Designing a nanobody against a copper-binding protein

The target is a copper-binding protein, or possibly one domain of it.

Target sequence: MINTIQAHVIGASRYSMDNGVKGAKVTIMQPSAQDNENQLGNQVSTMSAPYEILDQLHAFAPHMPCPLELDIEFRASGGKATMHVLAARKPSATGGQQQPASNGDKK

Starting nanobody: EVQLVESGGGLVQAGGSLRLSCVASGITIKNHWMAWYRQPPGNERDWVATIGGDKKIYADSVKGRFTVSRDNAKNTLYLQMNSLEPEDTATYYCWDFNNQIWGQGTLVTVSS

Structure prediction before any mutation:
């Protein structure tokens, strides 16, 4: 079951072991709640992903941390739950676009 | 000393409702990505619902019947389960993705 979320992606890494096991992880952040006295800054979560996810993320690397639209599954295996990233892309534009001022209105 | 404790499970007839609670201690869960999973007898844990900030996401099998929510003042995650079916019979667990911990589970049995 695939669900699409928007998340602030900090980075990603991948691994390929001699026994043929390979995969990746994708790290996201969210701001701490303003009224949460026990948290400061940003909180992080790590997602699993296939090895090839870095091919989709490569173009976004100069802009990280950045918001991306992620297709994910929620999995449980090996005694843990994970968010597993299947695809990544630019966030969808909302109707009535809000553009950055630099290129959209002062060319 | 960090723990999640579920409660509210029990025996209910098909079509009935239950509300599960997951009380957190030793951590503050506000804005955490948290989820409910369930383990039917003899099966692996299946995802039910996730809450992250304001985002709420549901498995197709529970959409429209289940609602995940959070009360930050009580540091508690909830699962409201309506229109229960025998296939909803399972032990329900809460999970905190930020701290990577499970609760102990609460058993829900839905009789036909």
């Amino acid at each position: 079951m695939i669900n699409t979320i928007q998340a602030h992606v900090i980075g990603a890494s991948r691994y390929s072991m001699d026994n043929g096991v390979k995969g990746a992880k994708v790290t996201i952040m969210q701001p701490s709640a303003q009224d949460n006295e026990n948290q400061l800054g940003n909180q992080v979560s790590t997602m699993s992903a296939p090895y090839e996810i870095l091919d989709q993320l490569h173009a976004f690397a100069p802009h990280m941390p950045c918001p991306l639209e992620l297709d994910i599954e929620f999995r449980a295996s090996g005694g843990k739950a994970t968010m597993h990233v299947l695809a990544a892309r630019k966030p969808s534009a909302t109707g009535g676009q809000q553009q950055p001022a630099s290129n959209g209105d002062k060319k | 000393e960090v723990q999640l404790v579920e409660s509210g499970g029990g025996l209910v007839q098909a079509g009935g409702s239950l509300r599960l609670s997951c009380v957190a201690s030793g951590i503050t869960i506000k804005n955490h990505w948290m989820a409910w999973y369930r383990q039917p007898p003899g099966n692996e844990r299946d995802w039910v619902a996730t809450i992250g900030g304001d985002k709420k996401i549901y498995a197709d099998s529970v959409k429209g019947r289940f609602t995940v929510s959070r009360d930050n003042a009580k540091n508690t995650l909830y699962l409201q389960m309506n229109s229960l079916e025998p296939e909803d019979t399972a032990t329900y667990y809460c999970w905190d993705f930020n701290n990577q911990i499970w609760g102990q589970g609460t058993l829900v049995t839905v009789s036909s």

The site is mostly made of beta strands, with loops alongside. It offers hydrophobic side chains, including target Ile5, Phe74 and Met83, near polar ones such as target Gln30, Asn36 and Ser45. The nanobody meets it with all three CDR loops and part of its framework.

Numbering runs sequentially along each chain and follows no antibody scheme. All structures and binding outcomes here are model predictions, and none comes from an assay. Each variant makes replacements in the working design, the best nanobody so far, and is compared with it.

1. What happens with Y58L/N98K, in CDR2 and CDR3? Result: Predicted affinity decreases sharply. Binder Tyr58 only grazes target Met1 and Asn3, while binder Asn98 hydrogen-bonds to target Ser45. A long, charged lysine may be unable to keep that bond, but the variant has no reliable pose to show it. The starting nanobody remains the working design.

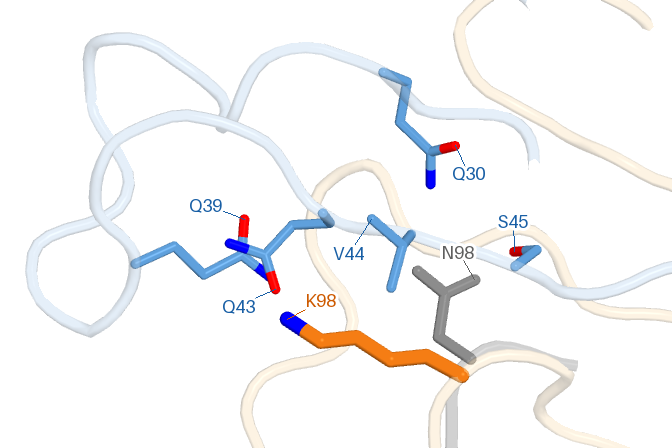
N98K is overlaid on the earlier pose near target Val44 and Ser45, with the old side chain gray, the new one orange and target residues blue. Only one of the repeated predictions is pictured each time, with dashes for its possible hydrogen bonds; the description keeps to bonds found in a majority of the models.

2. How does K55L/N99R, also in CDR2 and CDR3, fare? Result: Computed binding goes up. Binder Lys55 hardly reaches target Thr4, whereas Leu55 packs against target Ile5, and binder Trp33 gains contact with target Ile28. Position 99 has no lasting contact before or after. Leucine meeting a hydrophobic strand residue is the likelier explanation, though it is not tested alone. Both replacements are kept.

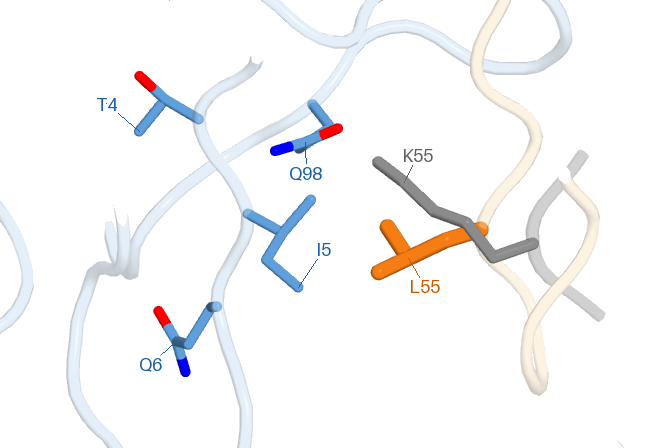
K55L is shown with target Thr4, Ile5 and Gln6.

3. What does A59P/F97M do to CDR2 and CDR3 binding? Result: The variant scores far below the working design. Binder Phe97 lies against target Phe74, Ala81, Thr82 and Met83, while binder Ala59 just brushes target Met1. Methionine lacks the flat ring, and proline could strain the backbone. With no dependable pose, either may be responsible, and both are discarded.

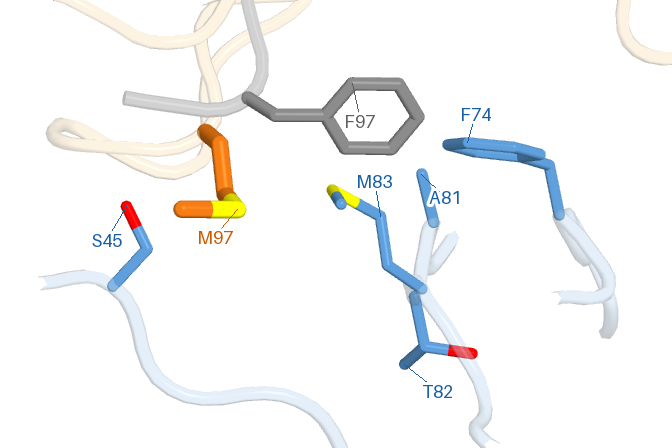
F97M is shown with target Phe74, Ala81, Thr82 and Met83.

4. What follows from W33M/L55S, in CDR1 and CDR2? Result: Predicted binding is greatly reduced, and the pose is uncertain. Binder Trp33 covers target Ile5, Ile28 and Met83 and hydrogen-bonds to target Gln30. Methionine has neither its breadth nor its ring NH, and serine probably cannot match binder Leu55 against target Ile5. Neither is kept.

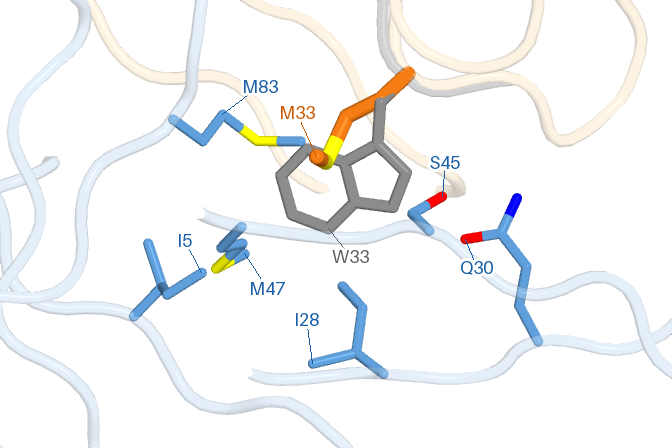
W33M is overlaid on the earlier pose beside target Ile5, Ile28, Gln30 and Met83.

5. How does the CDR1 pair T28R/W33S compare? Result: The predicted effect is strongly negative, with no trustworthy pose. Binder Thr28 rests on target Asn36, where arginine would add length and charge. Serine at binder position 33 would presumably leave the hydrophobic patch under the tryptophan exposed. The working design stands.

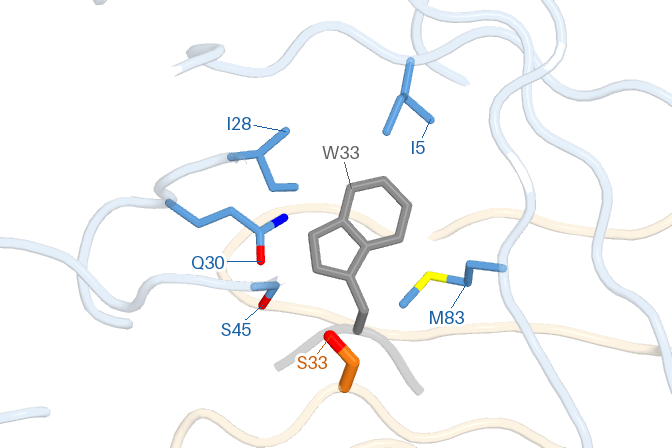
W33S is shown with target Ile5, Ile28, Gln30 and Met83.

6. What if K30F/F97A puts a ring into CDR1 and takes one from CDR3? Result: Computed binding goes down. Binder position 30 moves from target Ala33 to target Asn36 and Gln39, while Ala97 retains only target Met83. The pose shifts: binder Trp33 picks up target Met47 and binder Trp95 reaches target Thr82 and Met83, but binder Thr28 loses target Asn36, and binder Trp95 and Trp102 lose target Lys80. The new packing apparently does not compensate, and the variant is dropped.

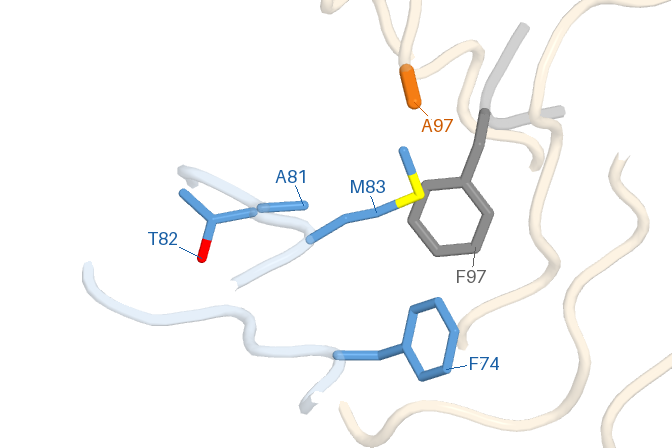
F97A is shown with target Phe74, Ala81, Thr82 and Met83.

7. What comes of W33T/N98V, in CDR1 and CDR3? Result: Predicted affinity decreases steeply, and no convincing pose emerges. Binder Asn98 only skims target Val44 and Ser45 in this working design. The larger loss is therefore plausibly at binder position 33, where threonine is too short to span the tryptophan's patch. Both replacements are left behind.

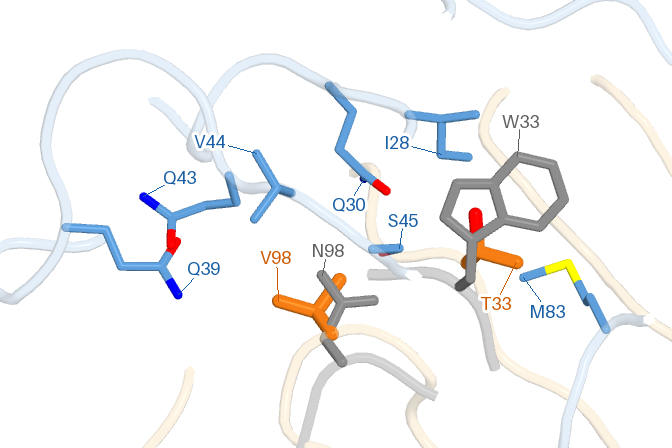
W33T and N98V are shown with target Ile28, Gln30, Val44, Ser45 and Met83.

8. How does T28K/F97T, in the same two loops, perform? Result: It scores far below the working design. Neither new side chain holds a contact, so the packing of binder Thr28 on target Asn36 and of binder Phe97 around target Phe74 and Met83 is gone. The nanobody shifts, bringing its Ile57, Tyr58 and Lys63 to target Gln98, while its Trp33 leaves target Ile5 and its Trp102 leaves target Lys80. This suggests that the ring helps hold the pose. The variant is set aside.

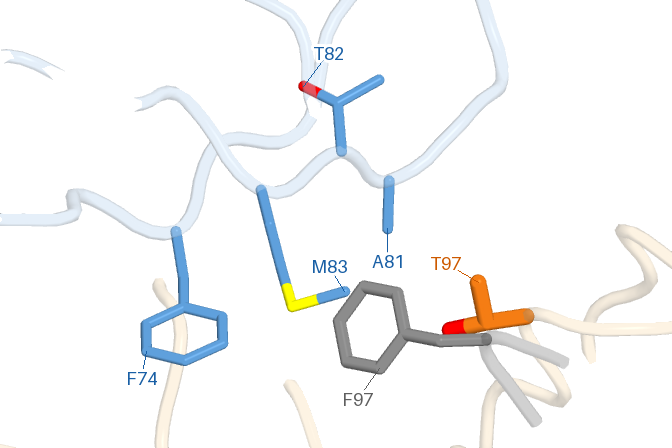
F97T is shown with target Phe74, Ala81, Thr82 and Met83.

9. What is the effect of G52N/K56L, both in CDR2? Result: Predicted binding is improved. Binder Gly52 has no stable contact, but Asn52 hydrogen-bonds to target Gln30, already a partner of binder Asn31 and Trp33. Binder position 56 goes from grazing target Ala101 to no regular contact. Amides pair readily with each other, so the new bond is a reasonable, though unisolated, explanation. Both replacements join the working design.

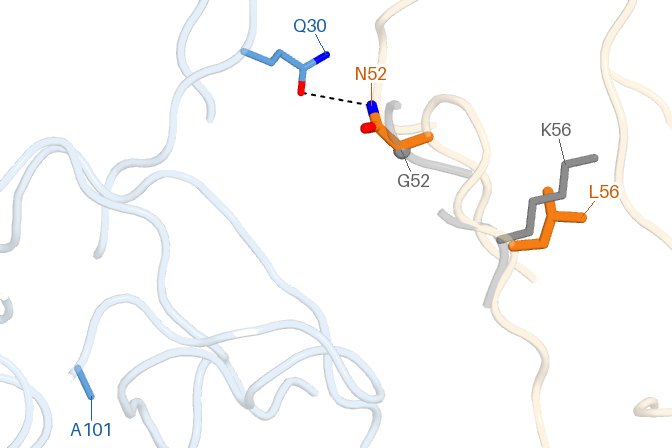
K56L and G52N are shown with target Gln30 and Ala101.

10. Where does T28R/F97T, in CDR1 and CDR3, lead? Result: Computed binding goes down sharply, leaving no reliable pose. Binder Thr28 now has only marginal contact with target Asp35 and Asn36, while binder Phe97 still fills its hydrophobic site. Losing the ring seems the greater cost, although arginine may contribute. Neither replacement is retained.

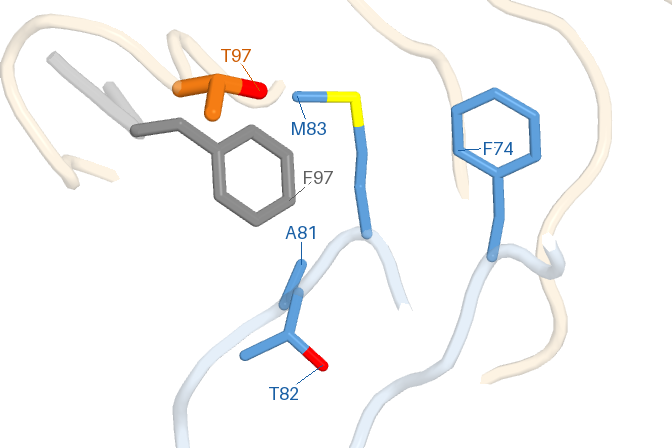
F97T is shown beside target Phe74, Ala81, Thr82 and Met83.

11. How do CDR1 and CDR3 respond to N31H/F97M? Result: The predicted effect is large and negative. Binder Asn31 hydrogen-bonds through its backbone to target Gln30 and also bonds to the backbone of target Pro31. His31 keeps only the packing on target Ala33. Binder Met97 touches just target Met83, and binder Trp95 loses target Lys80. Polar and hydrophobic contacts go together, so their shares cannot be separated. The working design is unchanged.

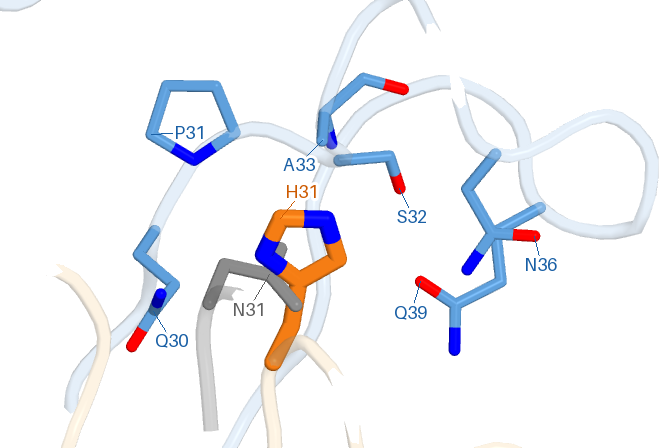
N31H is shown with target Gln30, Pro31 and Ala33.

12. What does the CDR2 pair T50S/L55H bring? Result: Predicted affinity decreases greatly, and the model cannot place the variant with confidence. Binder Thr50 packs on target Phe74, and binder Leu55 on target Ile5. Serine removes a methyl group and histidine adds polarity, so both may weaken hydrophobic contact. The pair is discarded.

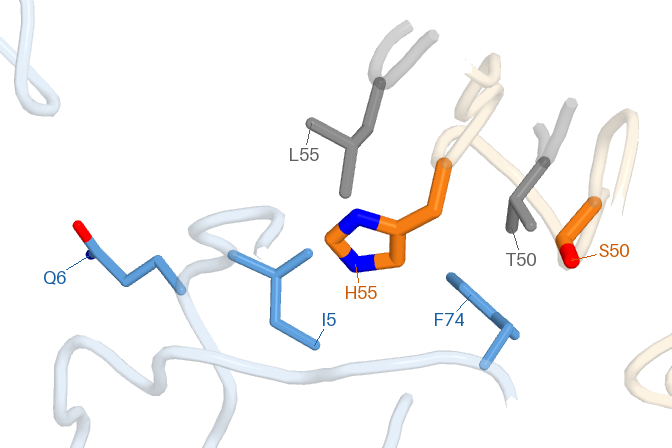
L55H and T50S are shown with target Ile5 and Phe74.

13. What about T50Y/F97L, in CDR2 and CDR3? Result: Predicted binding is much reduced, with no credible pose. Binder Thr50 and Phe97 both lean on target Phe74. Tyrosine may crowd that ring, while leucine, though hydrophobic, may cover too little of the surface. The original residues stay.

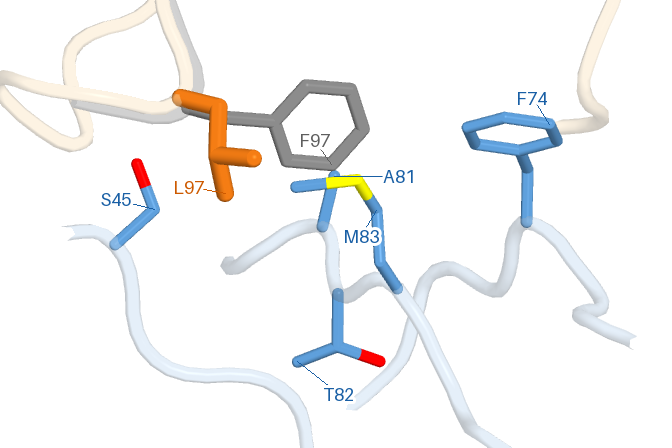
F97L is overlaid on the earlier pose near target Phe74, Ala81 and Met83.

14. How does H32N/I57Q, in CDR1 and CDR2, turn out? Result: The variant scores far below the working design and lacks a dependable pose. Binder His32 is only lightly engaged with target Gln30 and Gln39, whereas binder Ile57 packs on target Asn3 and Phe74. Putting a polar amide against that ring is the more likely problem. Neither change goes forward.

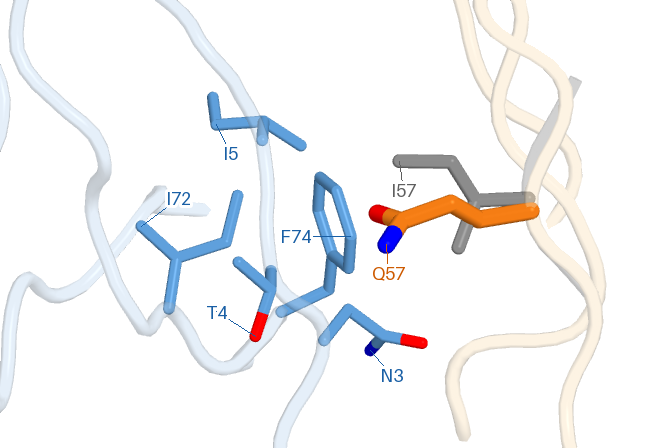
I57Q is overlaid on the earlier pose beside target Asn3, Ile5 and Phe74.

15. What happens with the CDR2 neighbours I57L/Y58H? Result: Predicted affinity increases. Binder Leu57 packs on target Asn3 and Phe74 as isoleucine does, and binder His58, like tyrosine, only brushes target Met1 and Asn3. Leucine preserves the hydrophobic character, but these unchanged contacts do not explain the gain. Both replacements are carried forward.

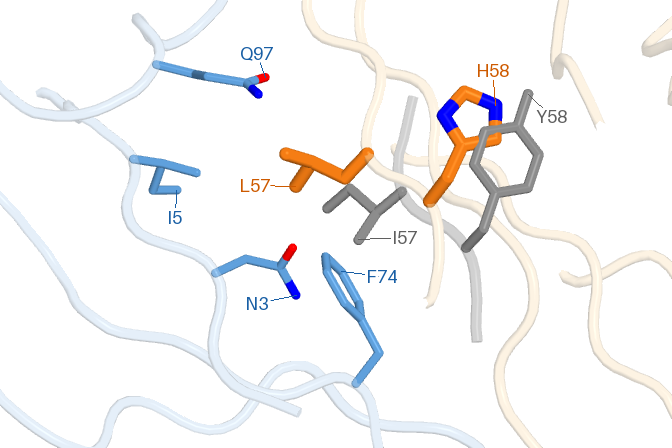
I57L and Y58H are shown with target Asn3, Ile5 and Phe74.

16. What does D54S/L55D do within CDR2? Result: Computed binding goes down steeply, and the pose becomes uncertain. Binder Asp54 has no lasting target contact, while binder Leu55 sits against target Ile5. Aspartate at 55 would bring a charge to that hydrophobic side chain, a probable mismatch. The variant is dropped.

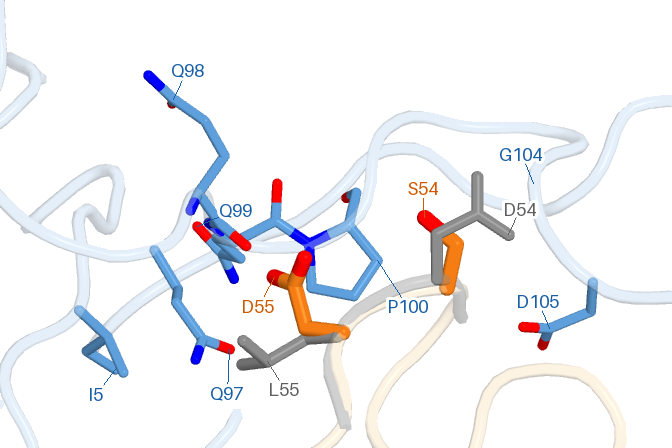
L55D and D54S are overlaid on the earlier pose near target Ile5, Gln99 and Pro100.

17. How does the CDR1 pair T28H/H32Q fare? Result: It scores above the working design. Binder His28 packs on target Asn36, which threonine only grazes, and binder Gln32 lightly touches target Gln39, where histidine has no steady contact. Elsewhere, binder Leu55 gains target Gln99, and binder Asn98 packs on target Ser45 and hydrogen-bonds to the backbone of target Val44. The benefit may come from a small settling across the interface. Both replacements are kept.

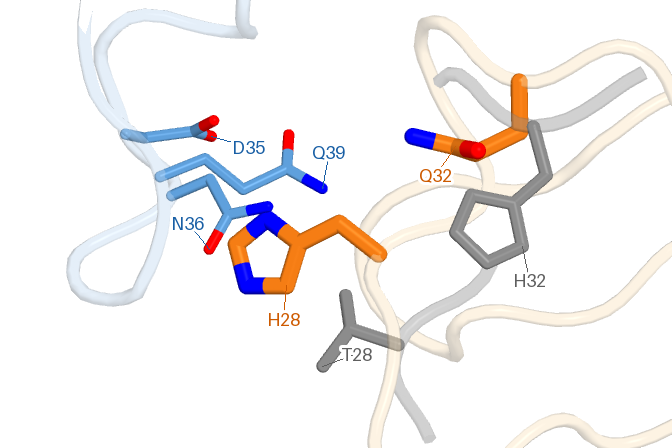
T28H and H32Q are shown with target Asp35, Asn36 and Gln39.

Variant 17 is the best design overall, carrying T28H/H32Q/G52N/K55L/K56L/I57L/Y58H/N99R. Its predicted binding is far better than that of the starting nanobody, and its interface is modelled with confidence.

Final nanobody: EVQLVESGGGLVQAGGSLRLSCVASGIHIKNQWMAWYRQPPGNERDWVATINGDLLLHADSVKGRFTVSRDNAKNTLYLQMNSLEPEDTATYYCWDFNRQIWGQGTLVTVSS

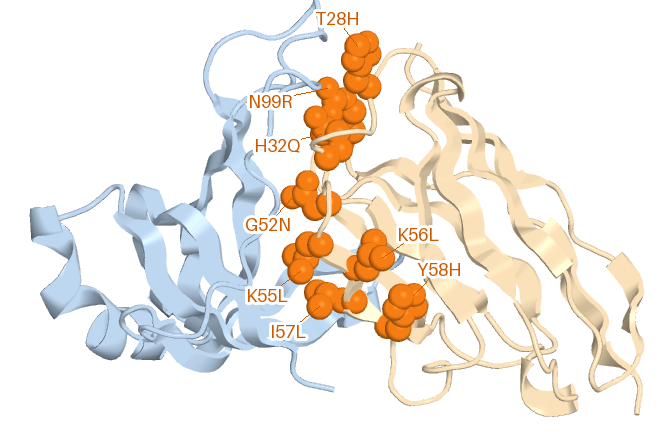
The final complex is shown with the target pale blue, the binder pale orange and the side chains that differ from the start as orange spheres.

What does this target want from a binder? The predictions favor large aromatic side chains over its hydrophobic strands: binder Trp33 on target Ile5, Ile28 and Met83, and binder Phe97 on target Phe74, Ala81, Thr82 and Met83. Every variant replacing either has lower predicted affinity, although each includes a second change. Binder Tyr37, Trp47, Trp95 and Trp102 extend this aromatic surface but are never varied.

Around that core, the predictions favor compact threonine at binder position 50 and an aliphatic side chain at 57, both against target Phe74. They also favor leucine at binder position 55, which first meets target Ile5 and finally lies on target Gln99 and Pro100. At the polar edge, they favor neutral hydrogen-bonding partners: binder Asn31 and Asn52 at target Gln30, and binder Asn98 at target Val44 and Ser45, with binder His28 resting on target Asn36.

On this paired evidence, avoid shrinking the rings at binder positions 33 and 97, placing polar or charged side chains at 55 or 57, and changing the size of Thr50.